The starting design is a 67-residue minibinder that lays two helices against a bacterial DUF2493 domain-containing protein.

Target sequence: MTTVFIGGSRRLARLNDIIRSRADNIMRQHFAVVIGDANGTDKAMQSYFASKGYRNVTVYCMADRCRNNLGDWPTKHVSASRQKKDFAYYATKDEEMARAASYGFMIWDGKSKGTLNNILNLLKHQKKVLVYFSPDKSCHTLGSAPDLVSLLRRCSSIDRRKFEREFTLSTFAVAEEPGIDLFPARRG

Starting binder sequence: MSELDRVFEAILRAGDRPFRSIARHIRSPREKRRLDSMFMVFLLRMLALHERLMAAEREEGGEGEEQ

In silico complex, binder last:
């Protein structure tokens, strides 16, 4: 069973012919789709699959809520702590979809950290990801670190510095936890 | 494609393998996510370094810039 992890930026509200053509190919080949319940890309793709009557979709939702399930598809609810909605919680949901997938289709505005993290998750599992880069309407098939760097080169320097800052903070965010740390961070 | 570009791609390709190898030995989901963040920072910093080296090469040789 071929499974496609579809995701993208929350700011993308509409599909174009390029994105729809890729979705049509997925449906024609009867691939399973795993997708989130967010606004933006998730909702737009859900609406498109629903309009086509496509049933081979599973919607991943946090906790007991599913914000968008436009095709009344099966849902998978990822467990949540009632006390904490942190990045580790959301990362678990995205990791489950990346593990379930055979490859990814990501619609990316060059700004979404969450979409970039999904791309990395797929690549670390040695899965290919097709990225539609919306700023210049180009498609990129990524399979390796050099491919991802080539895509990052298309982002603005401002956005790349923001990513660097955000991922640096994520690298050190768990320094206060008492667990064993095989690669302890050192202030430099 | 310049020699610097070829060396840069070789470094990226070579660097990817150690991160994947280390990840296989880490069993904690939290530590795995930490490693992912470290790898993203590695890629972003290598890109920034590459851009600085290309700019320095152009200033020194003049070959990287059109008048």
């Amino acid at each position: 069973m071929t499974t496609v992890f579809i995701g993208g930026s929350r700011r993308l509200a509409r599909l174009n012919d390029i994105i729809r053509s890729r979705a049509d190919n997925i449906m024609r080949q009867h691939f399973a789709v795993v997708i989130g319940d967010a606004n933006g890309t998730d909702k737009a793709m859900q609406s498109y699959f629903a309009s086509k009557g496509y049933r081979n979709v599973t919607v991943y939702c946090m906790a007991d809520r599913c914000r968008n399930n436009l095709g009344d598809w099966p849902t998978k609810h990822v467990s949540a702590s009632r006390q904490k909605k942190d990045f580790a919680y959301y990362a678990t949901k995205d990791e489950e979809m990346a593990r379930a997938a055979s490859y990814g289709f990501m619609i990316w505005d060059g700004k979404s950290k969450g979409t970039l993290n999904n791309i990395l998750n797929l690549l670390k599992h040695q899965k290919k990801v097709l990225v539609y880069f919306s700023p210049d309407k180009s498609c990129h098939t990524l399979g390796s670190a050099p491919d991802l760097v080539s895509l990052l080169r298309r982002c603005s320097s401002i956005d790349r510095r923001k990513f660097e800052r955000e991922f640096t903070l994520s690298t050190f965010a768990v320094a206060e936890e008492p667990g064993i740390d095989l690669f302890p961070a050192r202030r430099g | 494609m310049s020699e610097l570009d070829r060396v840069f791609e070789a470094i990226l390709r070579a660097g990817d393998r150690p991160f994947r190898s280390i990840a296989r030995h880490i069993r904690s989901p939290r530590e795995k996510r930490r490693l992912d963040s470290m790898f993203m920072v590695f890629l972003l910093r290598m890109l920034a370094l590459h851009e600085r080296l290309m700019a320095a090469e152009r200033e020194e040789g003049g070959e990287g810039e059109e008048q």

The binder's second helix makes most of the contacts. Its M40, V41, L43, L44 and L47 cover a largely hydrophobic target surface that includes L116, L120, V149, L152, F163 and F167. Around them, binder residues D36, R45 and E51 form salt bridges with the target's K124, E164 and R160, while the first helix rests against target residues A145 and P146.

All structures here are models, and every verdict on binding is a prediction from the modeled interface, not a measurement. Each mutant is built on the running best and compared with it.

What does F8W + D16L do to the first helix? Computed binding goes down. Binder F8 has no steady contact, and tryptophan only grazes the target's V149 and R153. Leucine at 16 lies against target A145, as aspartate did. Meanwhile, binder S37 and M38 lose contacts with target T171. Either substitution could be responsible.

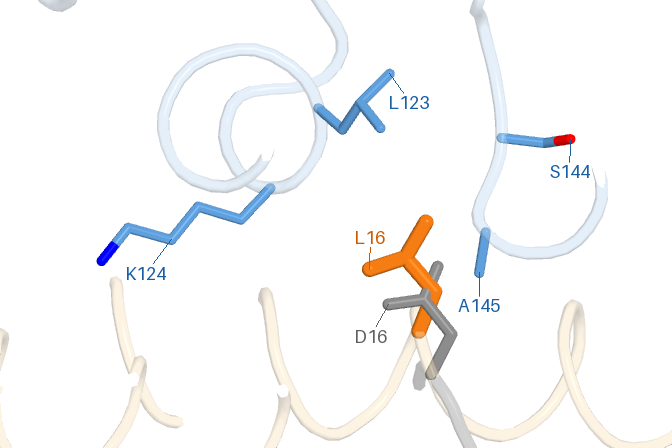
D16L beside target L123, K124, S144 and A145, with the old side chain in gray, the new one in orange and target residues in blue. Throughout, dashed lines are the polar contacts of just the one model drawn; only those that persist from model to model count as bonds in the text.

Does R34K matter on the second helix? The prediction stays about level. The binder's arginine packs against target T171, hydrogen-bonds to its backbone and pairs with target D181. Lysine keeps the charge but only brushes T171, which suggests that those interactions contribute little overall.

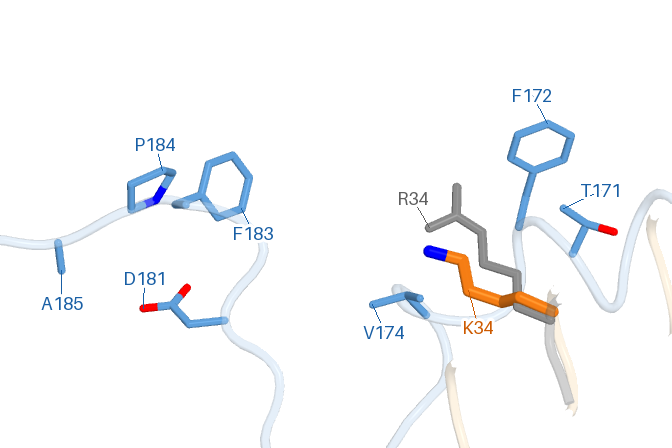
R34K with target T171, V174 and D181.

What about removing a charge with E9Q? Computed binding is essentially unchanged. Glutamate and glutamine both skim the target's P146, so the charge has no evident job there. Elsewhere, binder A23 meets target K124 and binder M38 loses its backbone hydrogen bond to target T171.

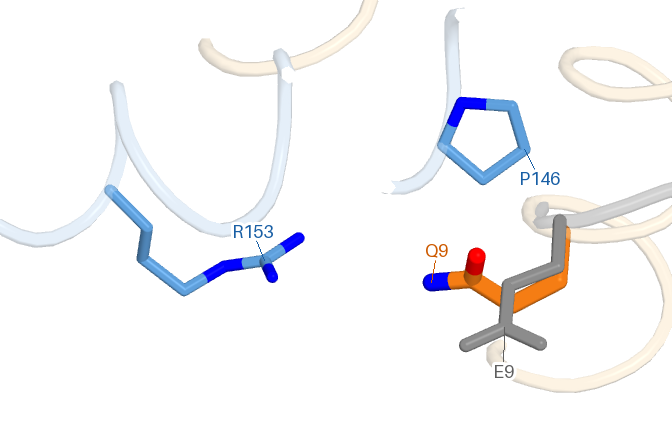
E9Q near target P146 and R153.

How does A23G + M38L fare? It comes out ahead in the prediction and becomes the running best. Binder position 23, in the first helix, has no steady contact before or after. Leucine at 38 keeps methionine's packing and backbone hydrogen bond with target T171, while binder R34 and H50 lose hydrogen bonds to target T171 and R153. The contacts do not explain the gain, and neither substitution can be credited alone.

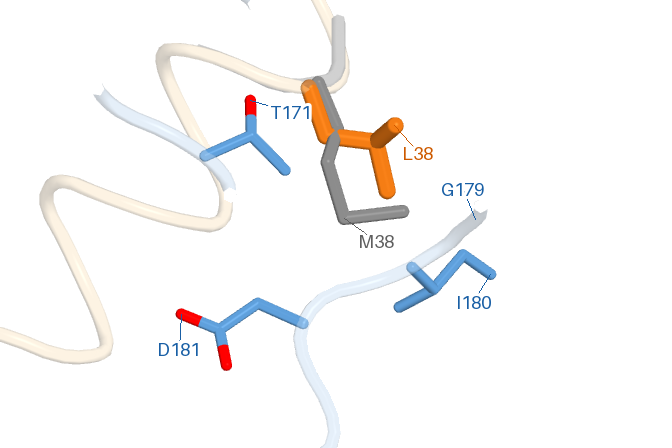
M38L with target T171, G179, I180 and D181.

What happens with D36Y + L38H? Computed binding drops. Tyrosine at binder position 36 still lies against target L120 and K124, but cannot form aspartate's salt bridge to the lysine. Histidine at 38 stays on target T171 without the backbone hydrogen bond, and binder R20 loses contact with K124. With polar contacts gone at both positions, the cause is unresolved.

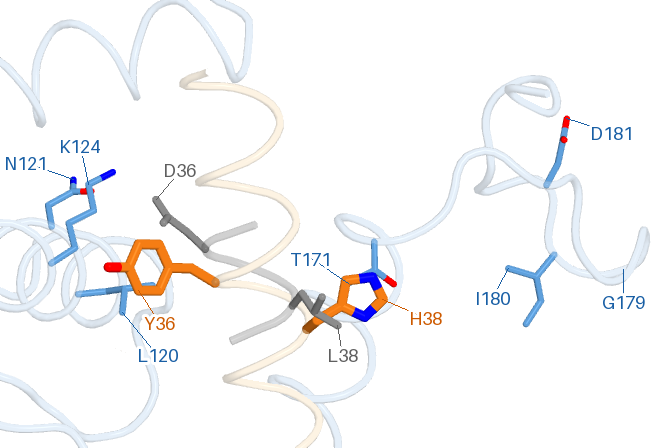
D36Y + L38H with target L120, K124, T171 and I180.

And L12A, in the first helix? This mutant falls behind in the prediction. The binder's leucine spans target P146 and V149, whereas alanine reaches only P146. The likely cost is lost hydrophobic packing on V149, and new contacts elsewhere, including binder R33 against target E95, do not make up for it.

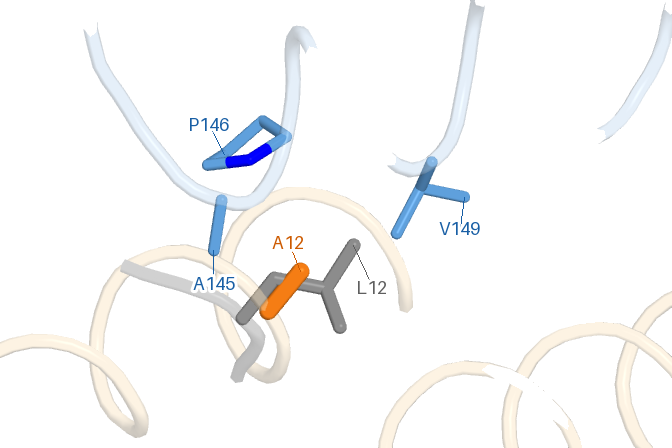
L12A beside target A145, P146 and V149.

Where does R34I + S37Y land? It ranks behind the running best in predicted binding. Isoleucine at binder position 34 trades target T171 for V174 and A175. Tyrosine at 37 keeps serine's neighbors, target F167, S170 and T171, and adds F87. However, binder L38 loses its hydrogen bond to T171, binder L43 leaves target L148, and binder D36 sits near the like-charged target E95. The bulky ring may shift the helix, though its effect is not isolated.

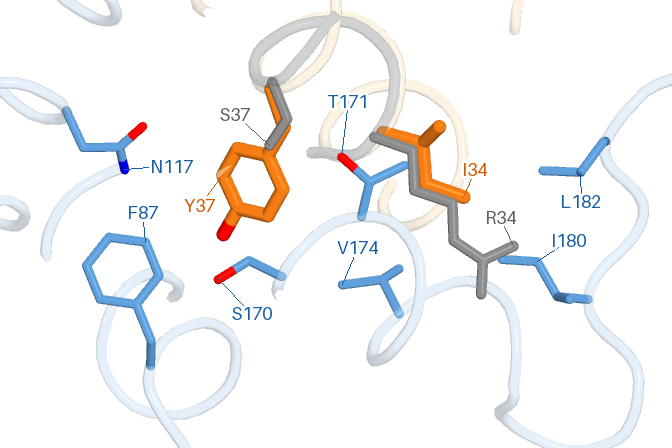
R34I + S37Y with target F87, S170, T171 and V174.

What does V41Y do in the middle of the interface? Computed binding goes down. The binder's valine sits on target F167 and T168, but tyrosine keeps only T168. Binder S37 also loses F167, and binder L44 loses target R160. A large ring probably fits poorly where a compact side chain nestles, and the hydrogen bonds gained elsewhere do not compensate.

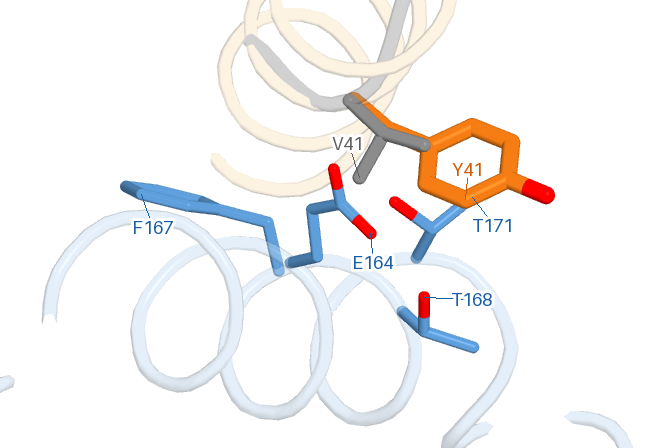
V41Y among target E164, F167, T168 and T171.

How about R30K, early in the second helix? The prediction puts it behind. Neither side chain has a steady target contact, so there is no direct explanation. Binder K32 does end up near target R99, and repulsion between those positive charges may contribute.

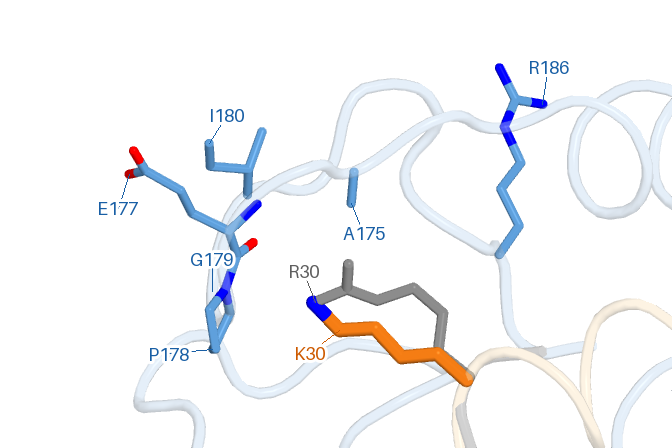
R30K with target A175, E177, I180 and R186.

What is the effect of H50Y? Predicted binding weakens. At this binder position, histidine and tyrosine both make only glancing contact with target R153. Binder F8 gains packing on target V149 and binder R34 regains its hydrogen bond to target T171, so the contacts leave the decline unexplained.

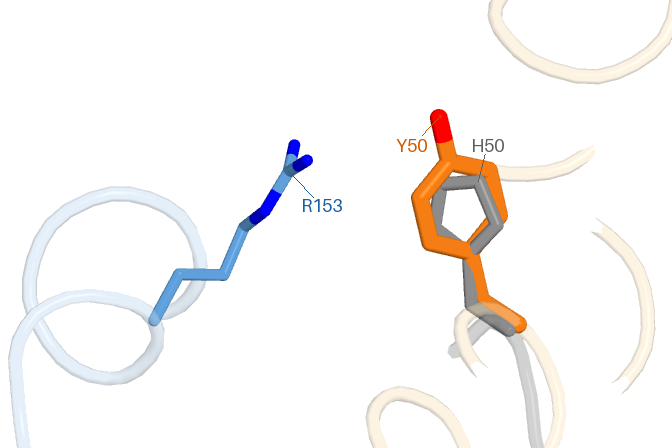
H50Y beside target R153.

How does D16R + F19Y compare? It comes out behind in the prediction. In the running best, binder D16 packs on target A145 and hydrogen-bonds to its backbone. Arginine gives up both and just brushes target Q126 and G143. Tyrosine at 19 lies on target K124 as phenylalanine did, while binder R20 loses K124 and binder F39 loses A145. Letting go of A145 is a plausible cause, though F19Y may share the responsibility.

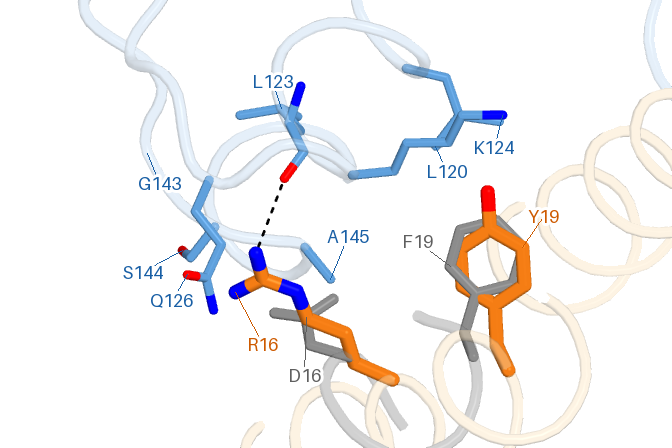
D16R + F19Y with target K124, Q126, G143 and A145.

What comes of D36W + R45H? Computed binding holds about steady. Tryptophan at binder position 36 packs on target L120 and K124, and histidine at 45 packs on and hydrogen-bonds to target E164. Both original salt bridges disappear, so the new contacts seem to be adequate replacements. This also cautions against blaming the decline with D36Y + L38H simply on a lost salt bridge.

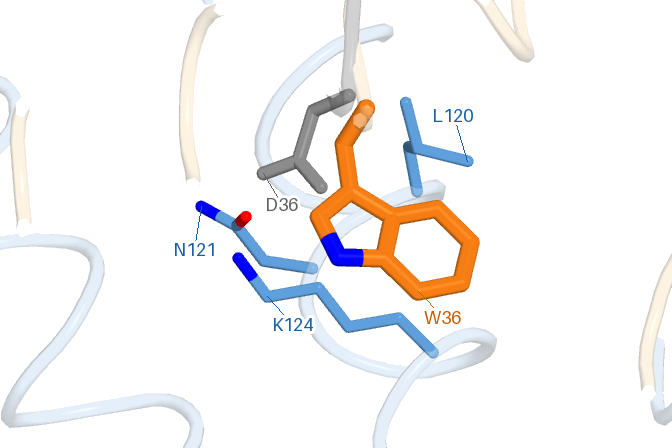
D36W with target L120, N121 and K124.

What does one extra methylene do in D16E? Computed binding goes up, and this mutant becomes the running best. The binder's glutamate keeps the packing and the hydrogen bond to the backbone of target A145, and adds contact with target S144. A carboxylate is well suited to accepting a hydrogen bond from a backbone amide, and the longer reach probably improves the fit. The leucine and arginine tried here, each alongside another substitution, offer no such group.

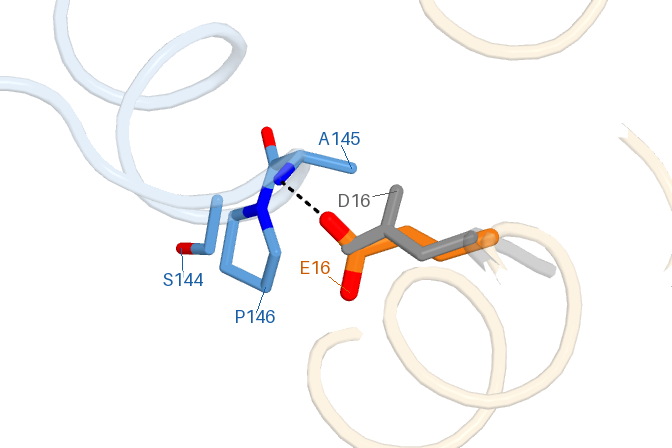
D16E with target S144, A145 and P146.

How does H50Y behave with E16 in place? Again it trails in the prediction. Either side chain only grazes target R153, and binder F8 once more picks up target V149. The preference for histidine holds in both backgrounds, still with no clear structural reason.

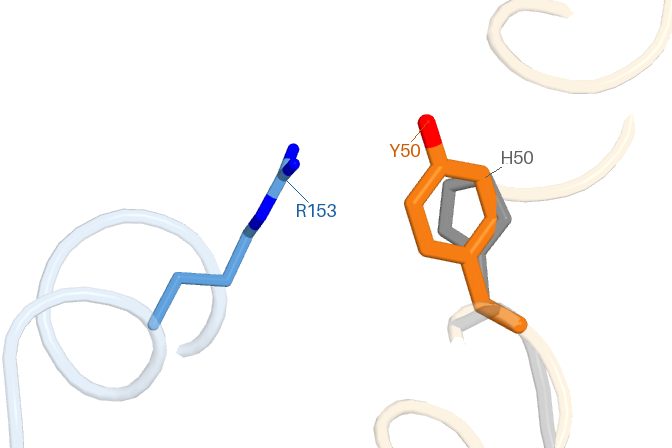
H50Y next to target R153.

What about R45N on its own? Predicted binding is about the same. The binder's arginine packs on target E164 and forms a salt bridge with it, while asparagine offers a hydrogen bond instead. Together with the histidine variant, this suggests that a neutral polar partner is enough for E164.

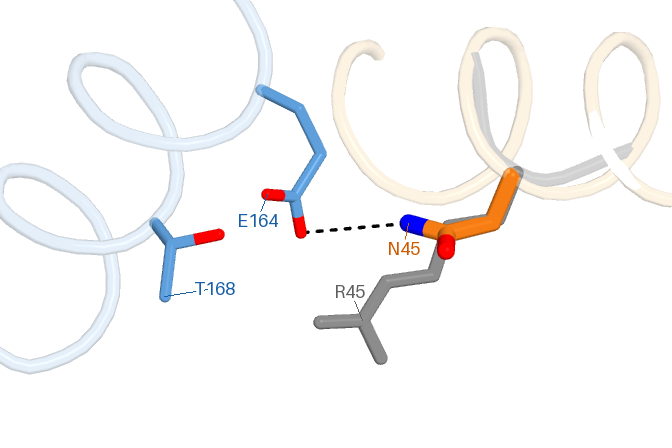
R45N with target E164 and T168.

Does R20Y change anything? The prediction hardly moves. Binder position 20 swaps arginine's contact with target Q126 for tyrosine's packing on target L123 and K124, and binder D36 gains contact with target L120. It looks like an even trade at the rim of the interface.

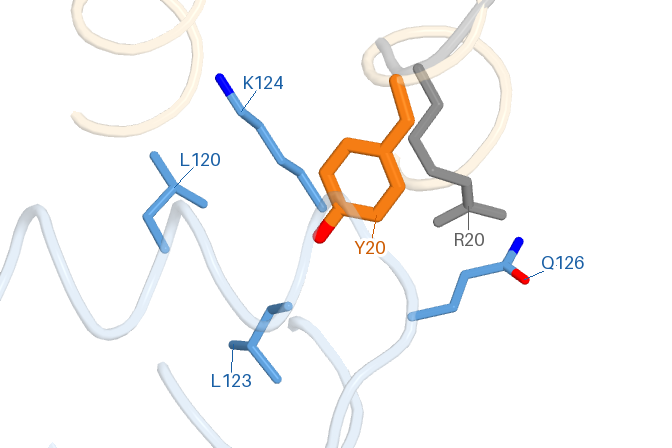
R20Y with target L120, L123, K124 and Q126.

What does R20N + P29R bring? Computed binding declines. Asparagine at binder position 20 loses target Q126 and only skims K124. Proline at 29 has no steady contact, whereas arginine forms a salt bridge with target E95 but also approaches the positive target R99. That repulsion, thinner packing at 20, or the loss of a rigid proline near the start of the second helix could each play a part.

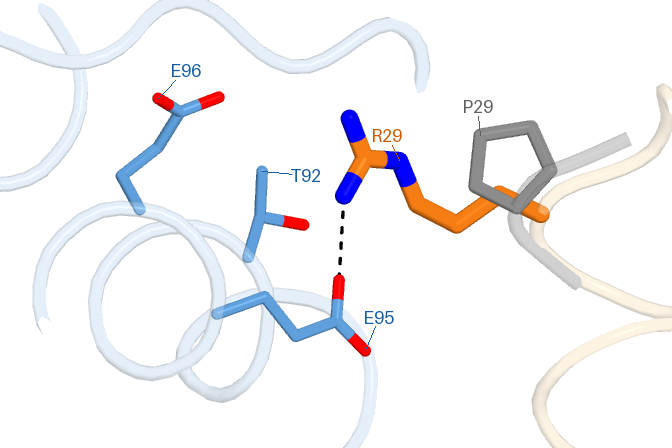
P29R with target T92, E95 and E96.

The best design overall carries D16E + A23G + M38L. It comes out far ahead of the start in the prediction, and its interface is modeled with confidence.

Final binder sequence: MSELDRVFEAILRAGERPFRSIGRHIRSPREKRRLDSLFMVFLLRMLALHERLMAAEREEGGEGEEQ

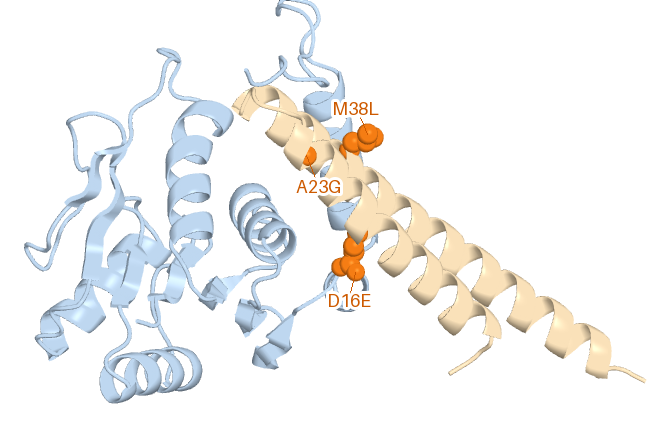
The final complex, with the target in pale blue, the binder in pale orange and the side chains that differ from the start as orange spheres.

For this target, the predictions favor a hydrophobic helix face, with binder F39, M40, V41, L43, L44 and L47 covering the surface from target L116 and L120 to V149, L152, F163 and F167. Of these, only V41 was varied, and compact valine is preferred to tyrosine. The first helix does best with leucine at 12 to reach target V149, and glutamate at 16 to engage target S144 and the A145 backbone. Near target T171, the favored design has a small serine at 37 and leucine at 38, the latter tested only together with G23.

The rim is more forgiving. Binder positions 9, 20, 34, 36 and 45 each accept a replacement with little predicted change, and a neutral hydrogen-bonding side chain at 45 serves target E164 about as well as arginine. The predictions argue against shrinking L12, placing tyrosine at 41 or 50 and swapping R30 for lysine. More tentatively, they disfavor a bulky ring at 37 and positive charge close to target R99.